Scientist: A glutamate on one helix of the target is touched by several binder side chains at once. What are the molecules around it?

The target is a bacterial flavodoxin-like domain-containing protein: MKTAVIYYSRTGHSKRIAQAIGESLGVEPMNIKQKPKLSDVDLLFVVGGIYGGKSSPDLQSYMINVKNDQVNKAALVTSCMSKNTKQNEIRIVMKLNGIDVAEEEFICQGNFLFFGKGHPSDEDVNNAVAFANRMLAKQSMS

The starting binder is a nanobody, numbered sequentially rather than by an antibody scheme: EVQLVESGGGVVQPGGSLRLSCVASRIISRIDHMAWYRQTPGNQRDWLATITDSGRTYYADSVKGRFTVSRDNAKNTVYLQMNSLRPEDTALYYCRDPRSNYWGQGTLVTVSS

In silico complex, binder last:
């Protein structure tokens, strides 16, 4: 079972979540801005935020080029700033590329204060790690 | 390939405690990530807890506050201390390196009167 963690982060929220997931799974998370190459990935975690109601254009552009011969299954981990924080564009692109995207999506609660805090809570991070480990356990059964 | 052996399972009353052990077949300080899982018949394996090489720990909500994962690198052993056990904790318990495809035989924990 090969797992990978990629992220895009404007404010550091998604980076912190990706780092915790990576630490728990024993993999180094990869920033999509460095254009990492993916190969033979059984389960990919895509960690991203929602900006202006959408996933970032950078993450969307990166995911357009990720095909099902590189990645078998994916799960979305969404750092949130609002109640409606799903990575809908990423899900659509990956499905069009033939990747099996898990129906369950992690959406952190975040804090509703302005970015004065600027980071997810420890509870959000722990819950994201729990989500990632549950998804990995499901895949290992298959 | 690292072979892992789970032990310490048994029968315990509700509210009781057990400590499970996970021993690697080779001496390695490179048990750097170890996770505990459990499985009931007909269900998928559930993740419970992880300990990293730095000693950082993560817990599923279902066991947080009751279970504690720890390790002793000198003995190449990882532990799961289970307190305040409930009947729903009855399961076959496994340890595994999340980067490995290896699953051991597991150790059975039964919580009943």
């Amino acid at each position: 079972m090969k797992t990978a963690v990629i992220y895009y982060s404007r404010t550091g929220h998604s980076k912190r979540i990706a780092q915790a997931i990576g630490e728990s799974l024993g993999v180094e998370p990869m920033n999509i801005k460095q254009k990492p190459k993916l190969s033979d990935v059984d389960l990919l975690f895509v960690v991203g935020g929602i900006y202006g109601g959408k996933s970032s254009p950078d993450l969307q552009s990166y995911m357009i080029n990720v095909k099902n011969d590189q990645v078998n299954k994916a799960a979305l981990v969404t750092s949130c700033m609002s109640k409606n924080t799903k990575q809908n564009e990423i899900r659509i692109v990956m499905k069009l590329n033939g990747i099996d995207v898990a129906e369950e999506e992690f959406i952190c609660q975040g804090n509703f204060l302005f970015f004065g805090k600027g980071h997810p809570s420890d509870e959000d991070v722990n819950n994201a790690v729990a989500f990632a480990n549950r998804m990995l356990a499901k895949q290992s059964m298959s | 390939e690292v072979q892992l052996v789970e032990s310490g399972g048994g029968v315990v009353q509700p509210g009781g405690s057990l400590r499970l052990s996970c021993v690697a077949s080779r001496i390695i300080s490179r048990i750097d990530h170890m996770a505990w899982y459990r499985q009931t018949p007909g269900n998928q394996r559930d993740w419970l807890a992880t300990i990293t090489d730095s000693g950082r720990t993560y817990y599923a909500d279902s066991v947080k506050g009751r279970f504690t994962v720890s390790r002793d690198n000198a003995k190449n052993t990882v532990y799961l201390q289970m307190n305040s056990l409930r009947p729903e904790d009855t399961a076959l318990y496994y340890c595994r390196d999340p980067r490995s495809n290896y699953w051991g035989q597991g150790t059975l924990v039964t919580v009943s009167s």

Colleague: That is the target's Glu23, in a site formed by two helices and nearby loops. The structures and binding effects here are all computed, and none is measured.

Scientist: Take the binder substitution Thr52Ser, in CDR2. Thr52 packs against the target's Glu23.

Colleague: The modelled interface improves, making this mutant the current lead. Ser52 keeps the packing and adds a hydrogen bond to Glu23, while binder His33 and Thr50 gain contacts with target Ser24. Losing the methyl may let the hydroxyl sit better.

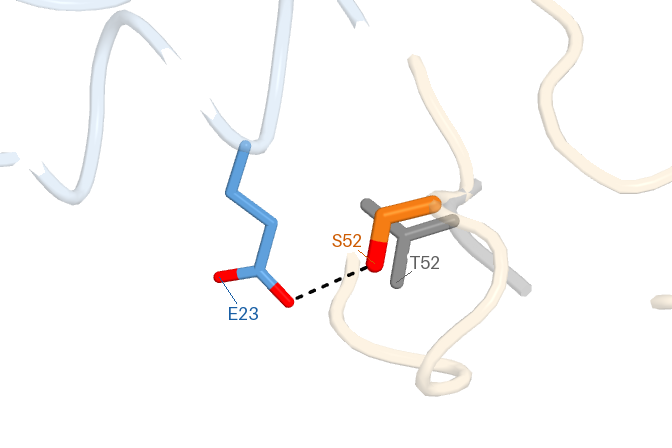
Thr52Ser beside target Glu23, with the old side chain gray, the new one orange and target residues blue. Each close-up shows one of several predicted models, with close polar atoms joined by dashes; the text follows the consensus of the predictions, so the two can differ.

Scientist: What about His33Asn/Asn101Asp? In CDR1, His33 hydrogen-bonds to the backbone of target Glu23 and Ser24 and packs on Ser24 and Leu25. In CDR3, Asn101 touches target Met1 and bonds to its backbone.

Colleague: Predicted affinity decreases. No reliable pose emerges, and this pair alone cannot tell us which substitution is responsible.

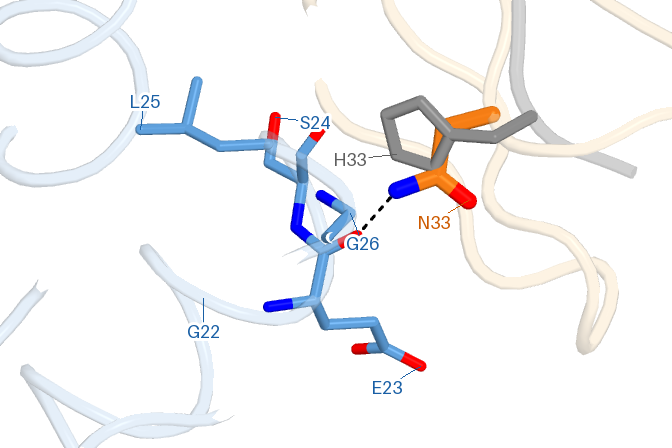
His33Asn beside target residues Gly22 to Gly26.

Scientist: And His33Asn by itself, replacing that same ring?

Colleague: It too is predicted to bind more weakly, with an uncertain placement. The shorter amide may not reproduce the histidine's contacts in this setting.

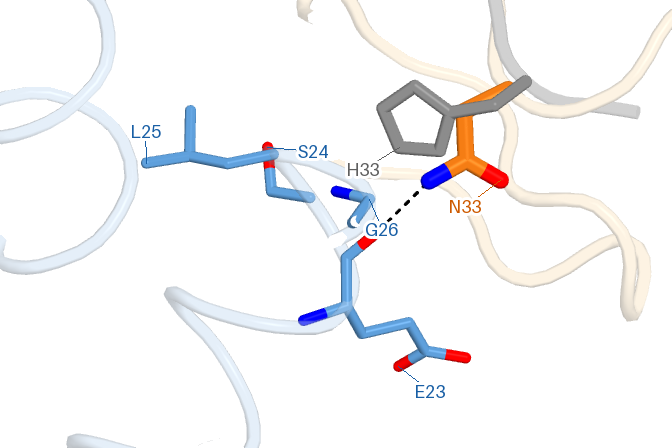
His33Asn with target Glu23, Ser24, Leu25 and Gly26.

Scientist: Consider Tyr58Asp/Asn101Trp. Tyr58, in CDR2, hydrogen-bonds to target Glu23 and packs on Ser24 and Val129, while Asn101 meets target Met1.

Colleague: The modelled interface deteriorates sharply, leaving no trustworthy pose. An acid near Glu23 could be repelled, and tryptophan could crowd Met1, but the two effects cannot be separated.

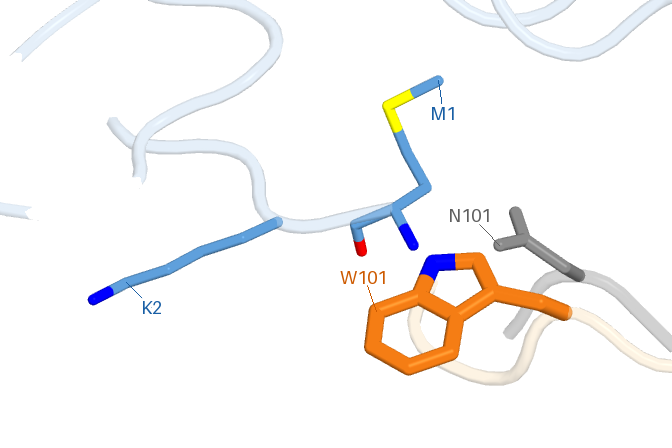
Asn101Trp laid onto the earlier pose, near target Met1 and Lys2.

Scientist: What does Arg56Tyr do? This CDR2 arginine packs on the target's Glu23 and forms a salt bridge with it.

Colleague: It is predicted to weaken binding. Tyr56 still lies against Glu23, but the charge pair is gone, as is binder Asn101's packing on target Met1. Here the ring apparently gains nothing to offset that.

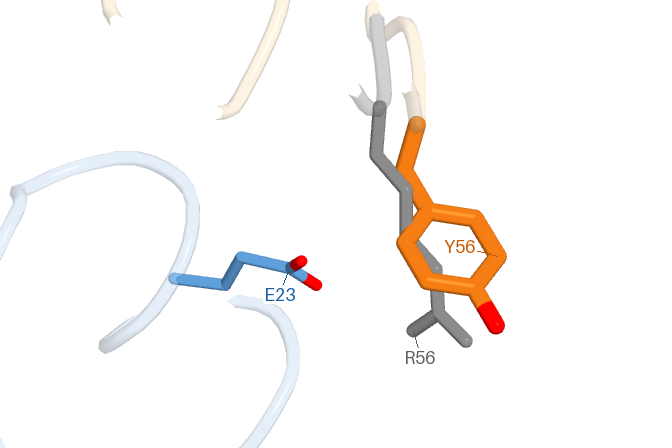
Arg56Tyr next to target Glu23.

Scientist: How about Ser100Asn, in CDR3? Ser100 has no consistent contact with the target.

Colleague: Predicted affinity increases greatly, and this becomes the current lead. Asn100 makes no steady contact either, but the binder shifts. Its His33, Trp47 and Thr50 gain contacts with target Glu23, Val129 and Ser24, respectively. Its His33 and Trp47 lose hydrogen bonds to target Ser24 and Asn133, and its Tyr37 leaves target Ala137. An effect on loop shape is possible, though the contacts don't establish the cause.

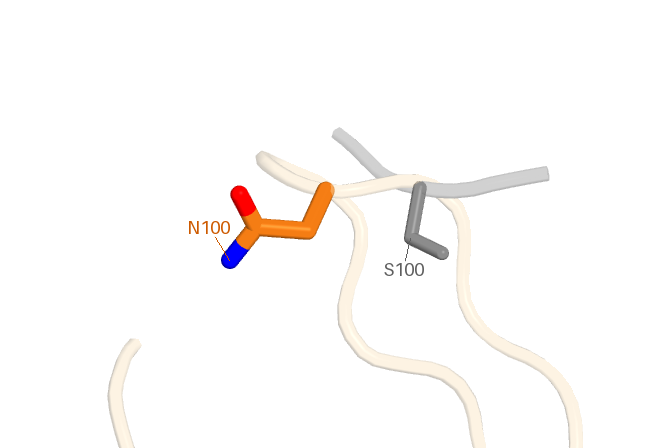
Ser100Asn with the old binder laid onto the new pose, and no target residue close enough to draw.

Scientist: Does Arg56Tyr behave differently in this pose? Arg56 still has its salt bridge to target Glu23.

Colleague: The mutant is predicted to bind far more weakly. Its placement is uncertain, which suggests that this arrangement relies on the charge pair.

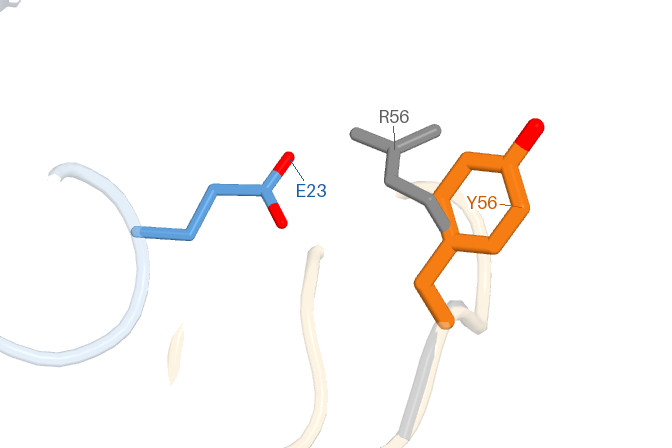
Arg56Tyr laid onto the earlier pose, beside target Glu23.

Scientist: And His33Asn on the current lead, where His33 packs on target Glu23?

Colleague: The modelled interface deteriorates. Asn33 keeps that packing and bonds to the Glu23 backbone, but binder Pro98 loses touch with target Gly26. The added hydrogen bond seems not to cover the cost.

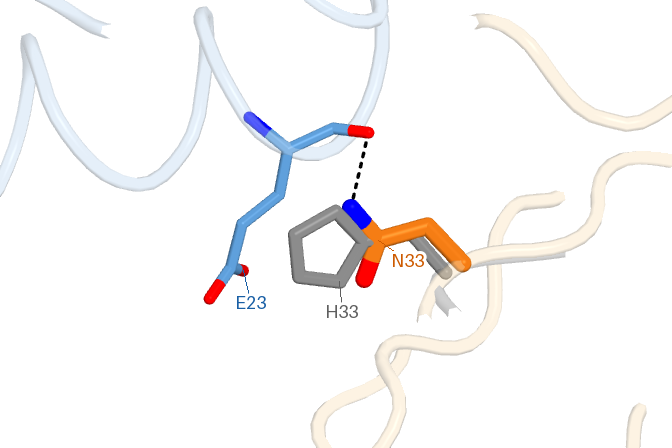
His33Asn against target Glu23.

Scientist: What happens with Tyr58Gly? Tyr58 now rests on target Ala20 and Val129 and hydrogen-bonds to Glu23.

Colleague: Predicted affinity decreases steeply. No dependable pose is found, probably because glycine removes both the hydroxyl and a ring that spans the two helices.

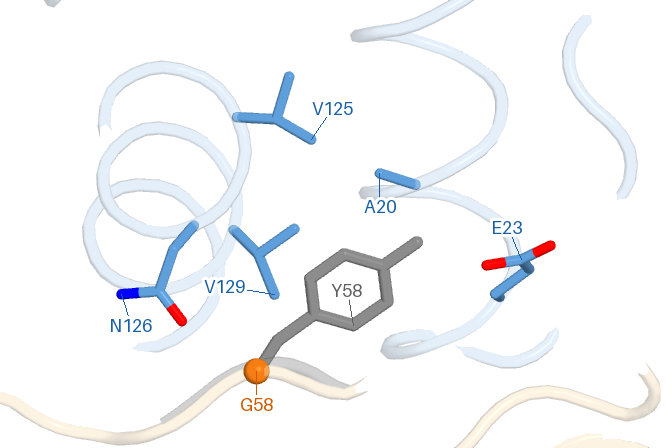
Tyr58Gly laid onto the earlier pose, with target Ala20, Glu23, Val125, Asn126 and Val129.

Scientist: Tyr58Phe takes only the hydroxyl from that residue, the group bonding to target Glu23. How does it fare?

Colleague: It is predicted to weaken binding greatly. Phe58 packs on target Glu23, Ser24 and Val129, but the pose shifts and binder Thr50 loses its hydrogen bond to Ser24. The hydroxyl seems to hold the binder in register, which a ring alone cannot do.

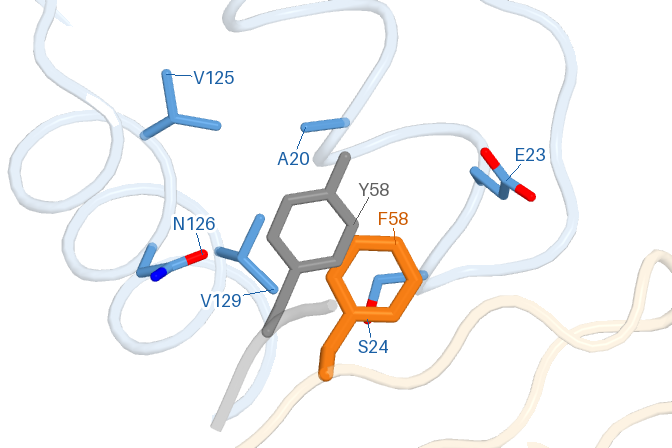
Tyr58Phe among target Ala20, Glu23, Ser24, Val125, Asn126 and Val129.

Scientist: What about His33Asn/Arg56Tyr together? His33 packs on target Glu23, and Arg56 makes the salt bridge to it.

Colleague: This mutant is predicted to bind more tightly and becomes the current lead, although each substitution alone was unfavorable on the same background. Asn33 stays against Glu23, Tyr56 packs on target Arg16, and binder Tyr58 gains a hydrogen bond to Arg16. Perhaps the smaller residue at 33 lets the binder settle so that the tyrosines reach that arginine. The gain belongs to the pair.

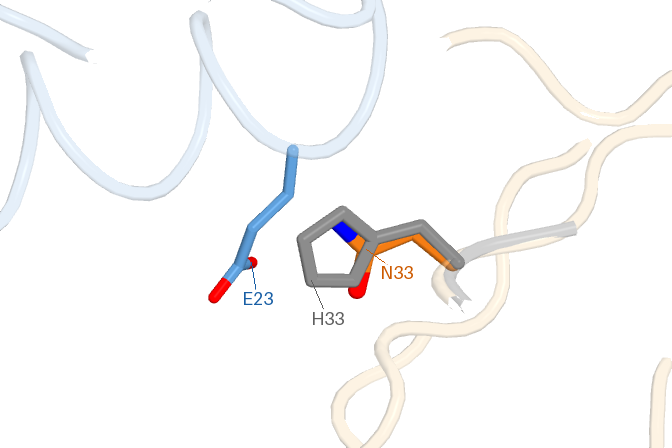
His33Asn, from the double mutant, beside target Glu23.

Scientist: Then take Tyr58Lys. Tyr58 bonds to target Arg16 and Glu23 and packs on Ala20, Val125 and Val129.

Colleague: The modelled interface deteriorates severely, and the placement becomes unreliable. Lysine could pair with Glu23, but it lacks the flat ring and would probably bring positive charge near Arg16.

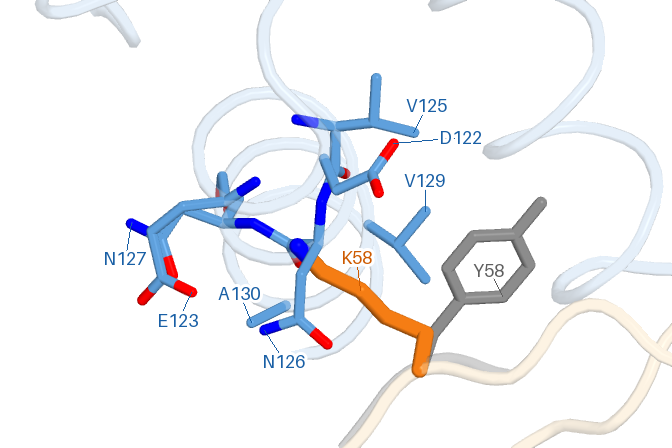
Tyr58Lys laid onto the earlier pose, near target residues including Glu123, Val125, Asn126 and Val129.

Scientist: And Thr50Ser/Thr57Asp, both in CDR2? Thr50 packs on and hydrogen-bonds to target Ser24, while Thr57 only grazes target Asn126.

Colleague: Predicted affinity decreases substantially. Ser50 keeps the bond but not the packing, and Asp57 remains peripheral. Binder Trp47 loses its bond to Ser24, and both CDR2 tyrosines at 56 and 58 let go of target Arg16. The missing methyl or the added charge could be responsible.

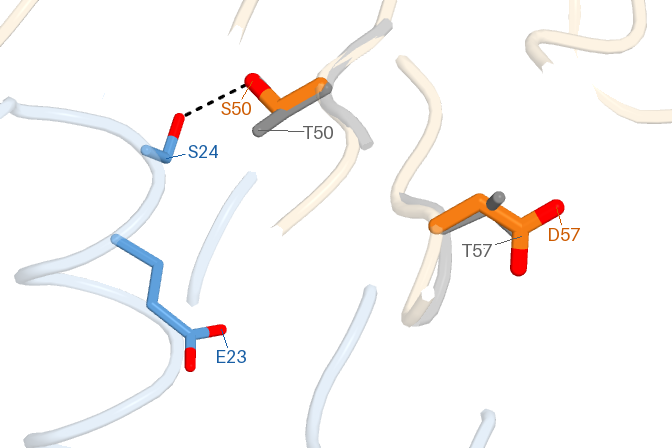
Thr50Ser/Thr57Asp, with target Glu23 and Ser24.

Scientist: What if Ser52Thr restores the original residue? Ser52 packs on target Glu23.

Colleague: That is predicted to weaken binding. Thr52 still touches Glu23, but binder Tyr56 and Tyr58 lose target Arg16, and binder Gln44 stops packing on target Ala137. As before, the smaller serine seems to fit better.

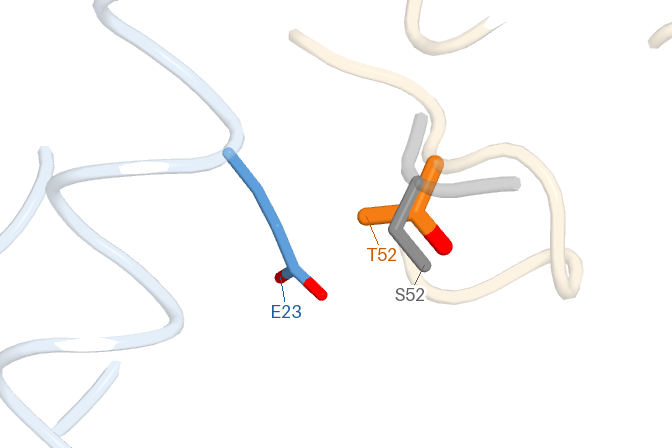
Ser52Thr beside target Glu23.

Scientist: How about Arg99Gly, in CDR3? Arg99 forms a salt bridge with target Glu28.

Colleague: Predicted affinity is about the same, so the current lead stays. Gly99 merely brushes target Gly26. The salt bridge may be exposed to water and so contribute little.

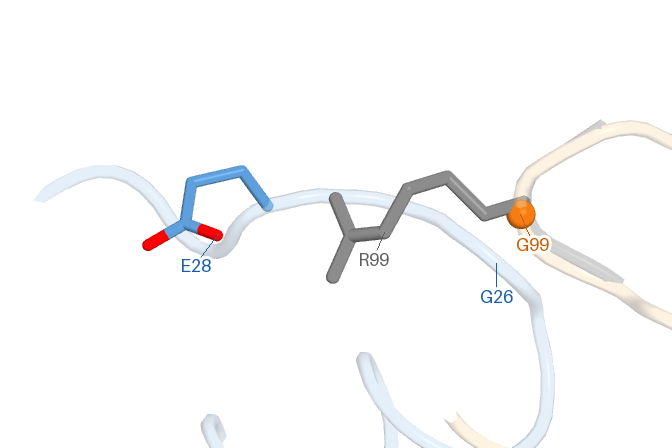
Arg99Gly near target Gly26 and Glu28.

Scientist: And Tyr59Arg? This CDR2 residue hydrogen-bonds to target Asn126 through its own backbone.

Colleague: The modelled interface is essentially unchanged, and the substitution is not kept. Arg59 makes the same backbone bond, which presumably needs no particular side chain.

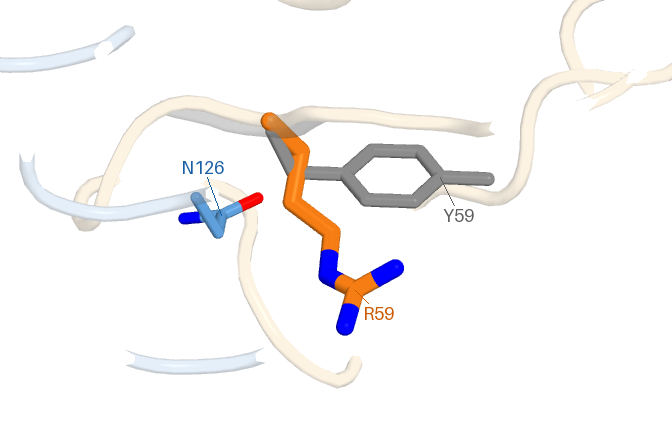
Tyr59Arg next to target Asn126.

Scientist: Consider Thr50Gln/Tyr58Thr. Thr50 holds target Ser24, and Tyr58 spans target Arg16, Ala20, Glu23, Val125 and Val129.

Colleague: The mutant is predicted to bind much more weakly. Both new residues hydrogen-bond to target Asn126, and Thr58 packs on Asn126, Asn127 and Ala130. Binder Trp47 loses its bond to target Ser24, and binder Gln44 leaves target Ala137. Contacts on one helix apparently cannot replace a grip on both, though neither substitution is isolated.

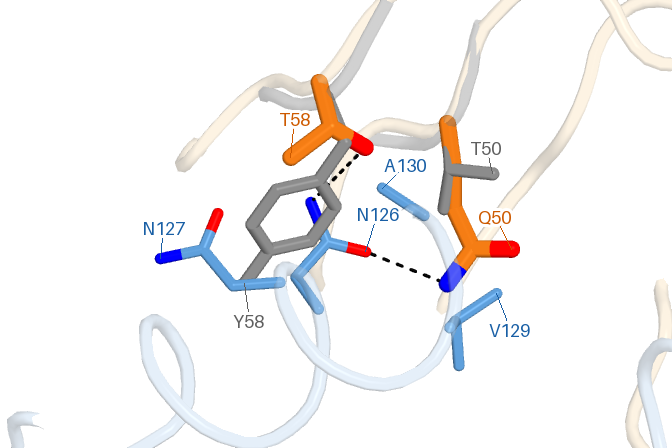
Thr50Gln/Tyr58Thr with the old binder laid onto the new pose, near target Asn126, Asn127, Val129 and Ala130.

Scientist: What does Tyr59Phe do, given Tyr59's backbone bond to target Asn126?

Colleague: Predicted binding hardly changes, and the current lead stands. Phe59 retains the bond, so this hydroxyl seems dispensable, unlike that of its neighbor Tyr58.

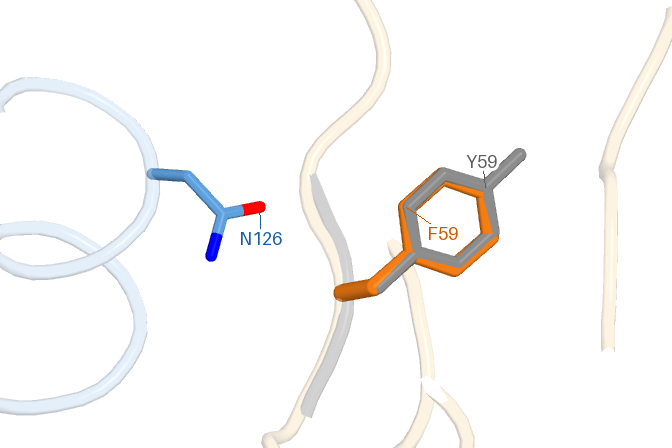
Tyr59Phe next to target Asn126.

Scientist: Which design comes out best overall?

Colleague: The one carrying His33Asn/Thr52Ser/Arg56Tyr/Ser100Asn. It is predicted to bind far more tightly than the starting nanobody, with a confidently modelled interface.

Its sequence is: EVQLVESGGGVVQPGGSLRLSCVASRIISRIDNMAWYRQTPGNQRDWLATISDSGYTYYADSVKGRFTVSRDNAKNTVYLQMNSLRPEDTALYYCRDPRNNYWGQGTLVTVSS

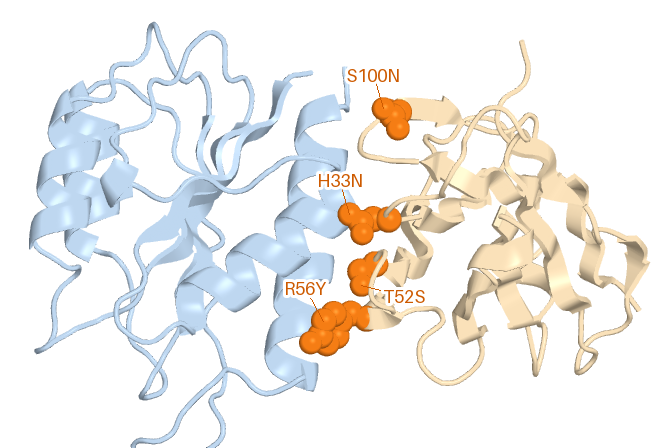
The final complex, with the target pale blue, the binder pale orange and the side chains that differ from the start as orange spheres.

Scientist: So what does this target want from a binder?

Colleague: The predictions favor a binder that bridges both helices. Tyrosine at binder position 58 is central, with its ring on target Ala20, Val125 and Val129 and its hydroxyl between Arg16 and Glu23. Binder Thr50 and Trp47 hold target Ser24, and Trp47 also covers Val129, Ala130 and Asn133. Farther out, binder Gln44 meets target Ala137, and binder Lys64 meets target Glu123 and Asn127, though no mutant tests Gln44, Trp47 or Lys64.

On the binder, the predictions also favor a small serine at 52, asparagine at 100 despite its lack of steady contact, and Asn33 with Tyr56 as a pair. Positions 59 and 99 tolerate the replacements tried. They argue against replacing Tyr58, even with phenylalanine, against introducing Asn33 or Tyr56 alone, and against both double substitutions that alter Thr50.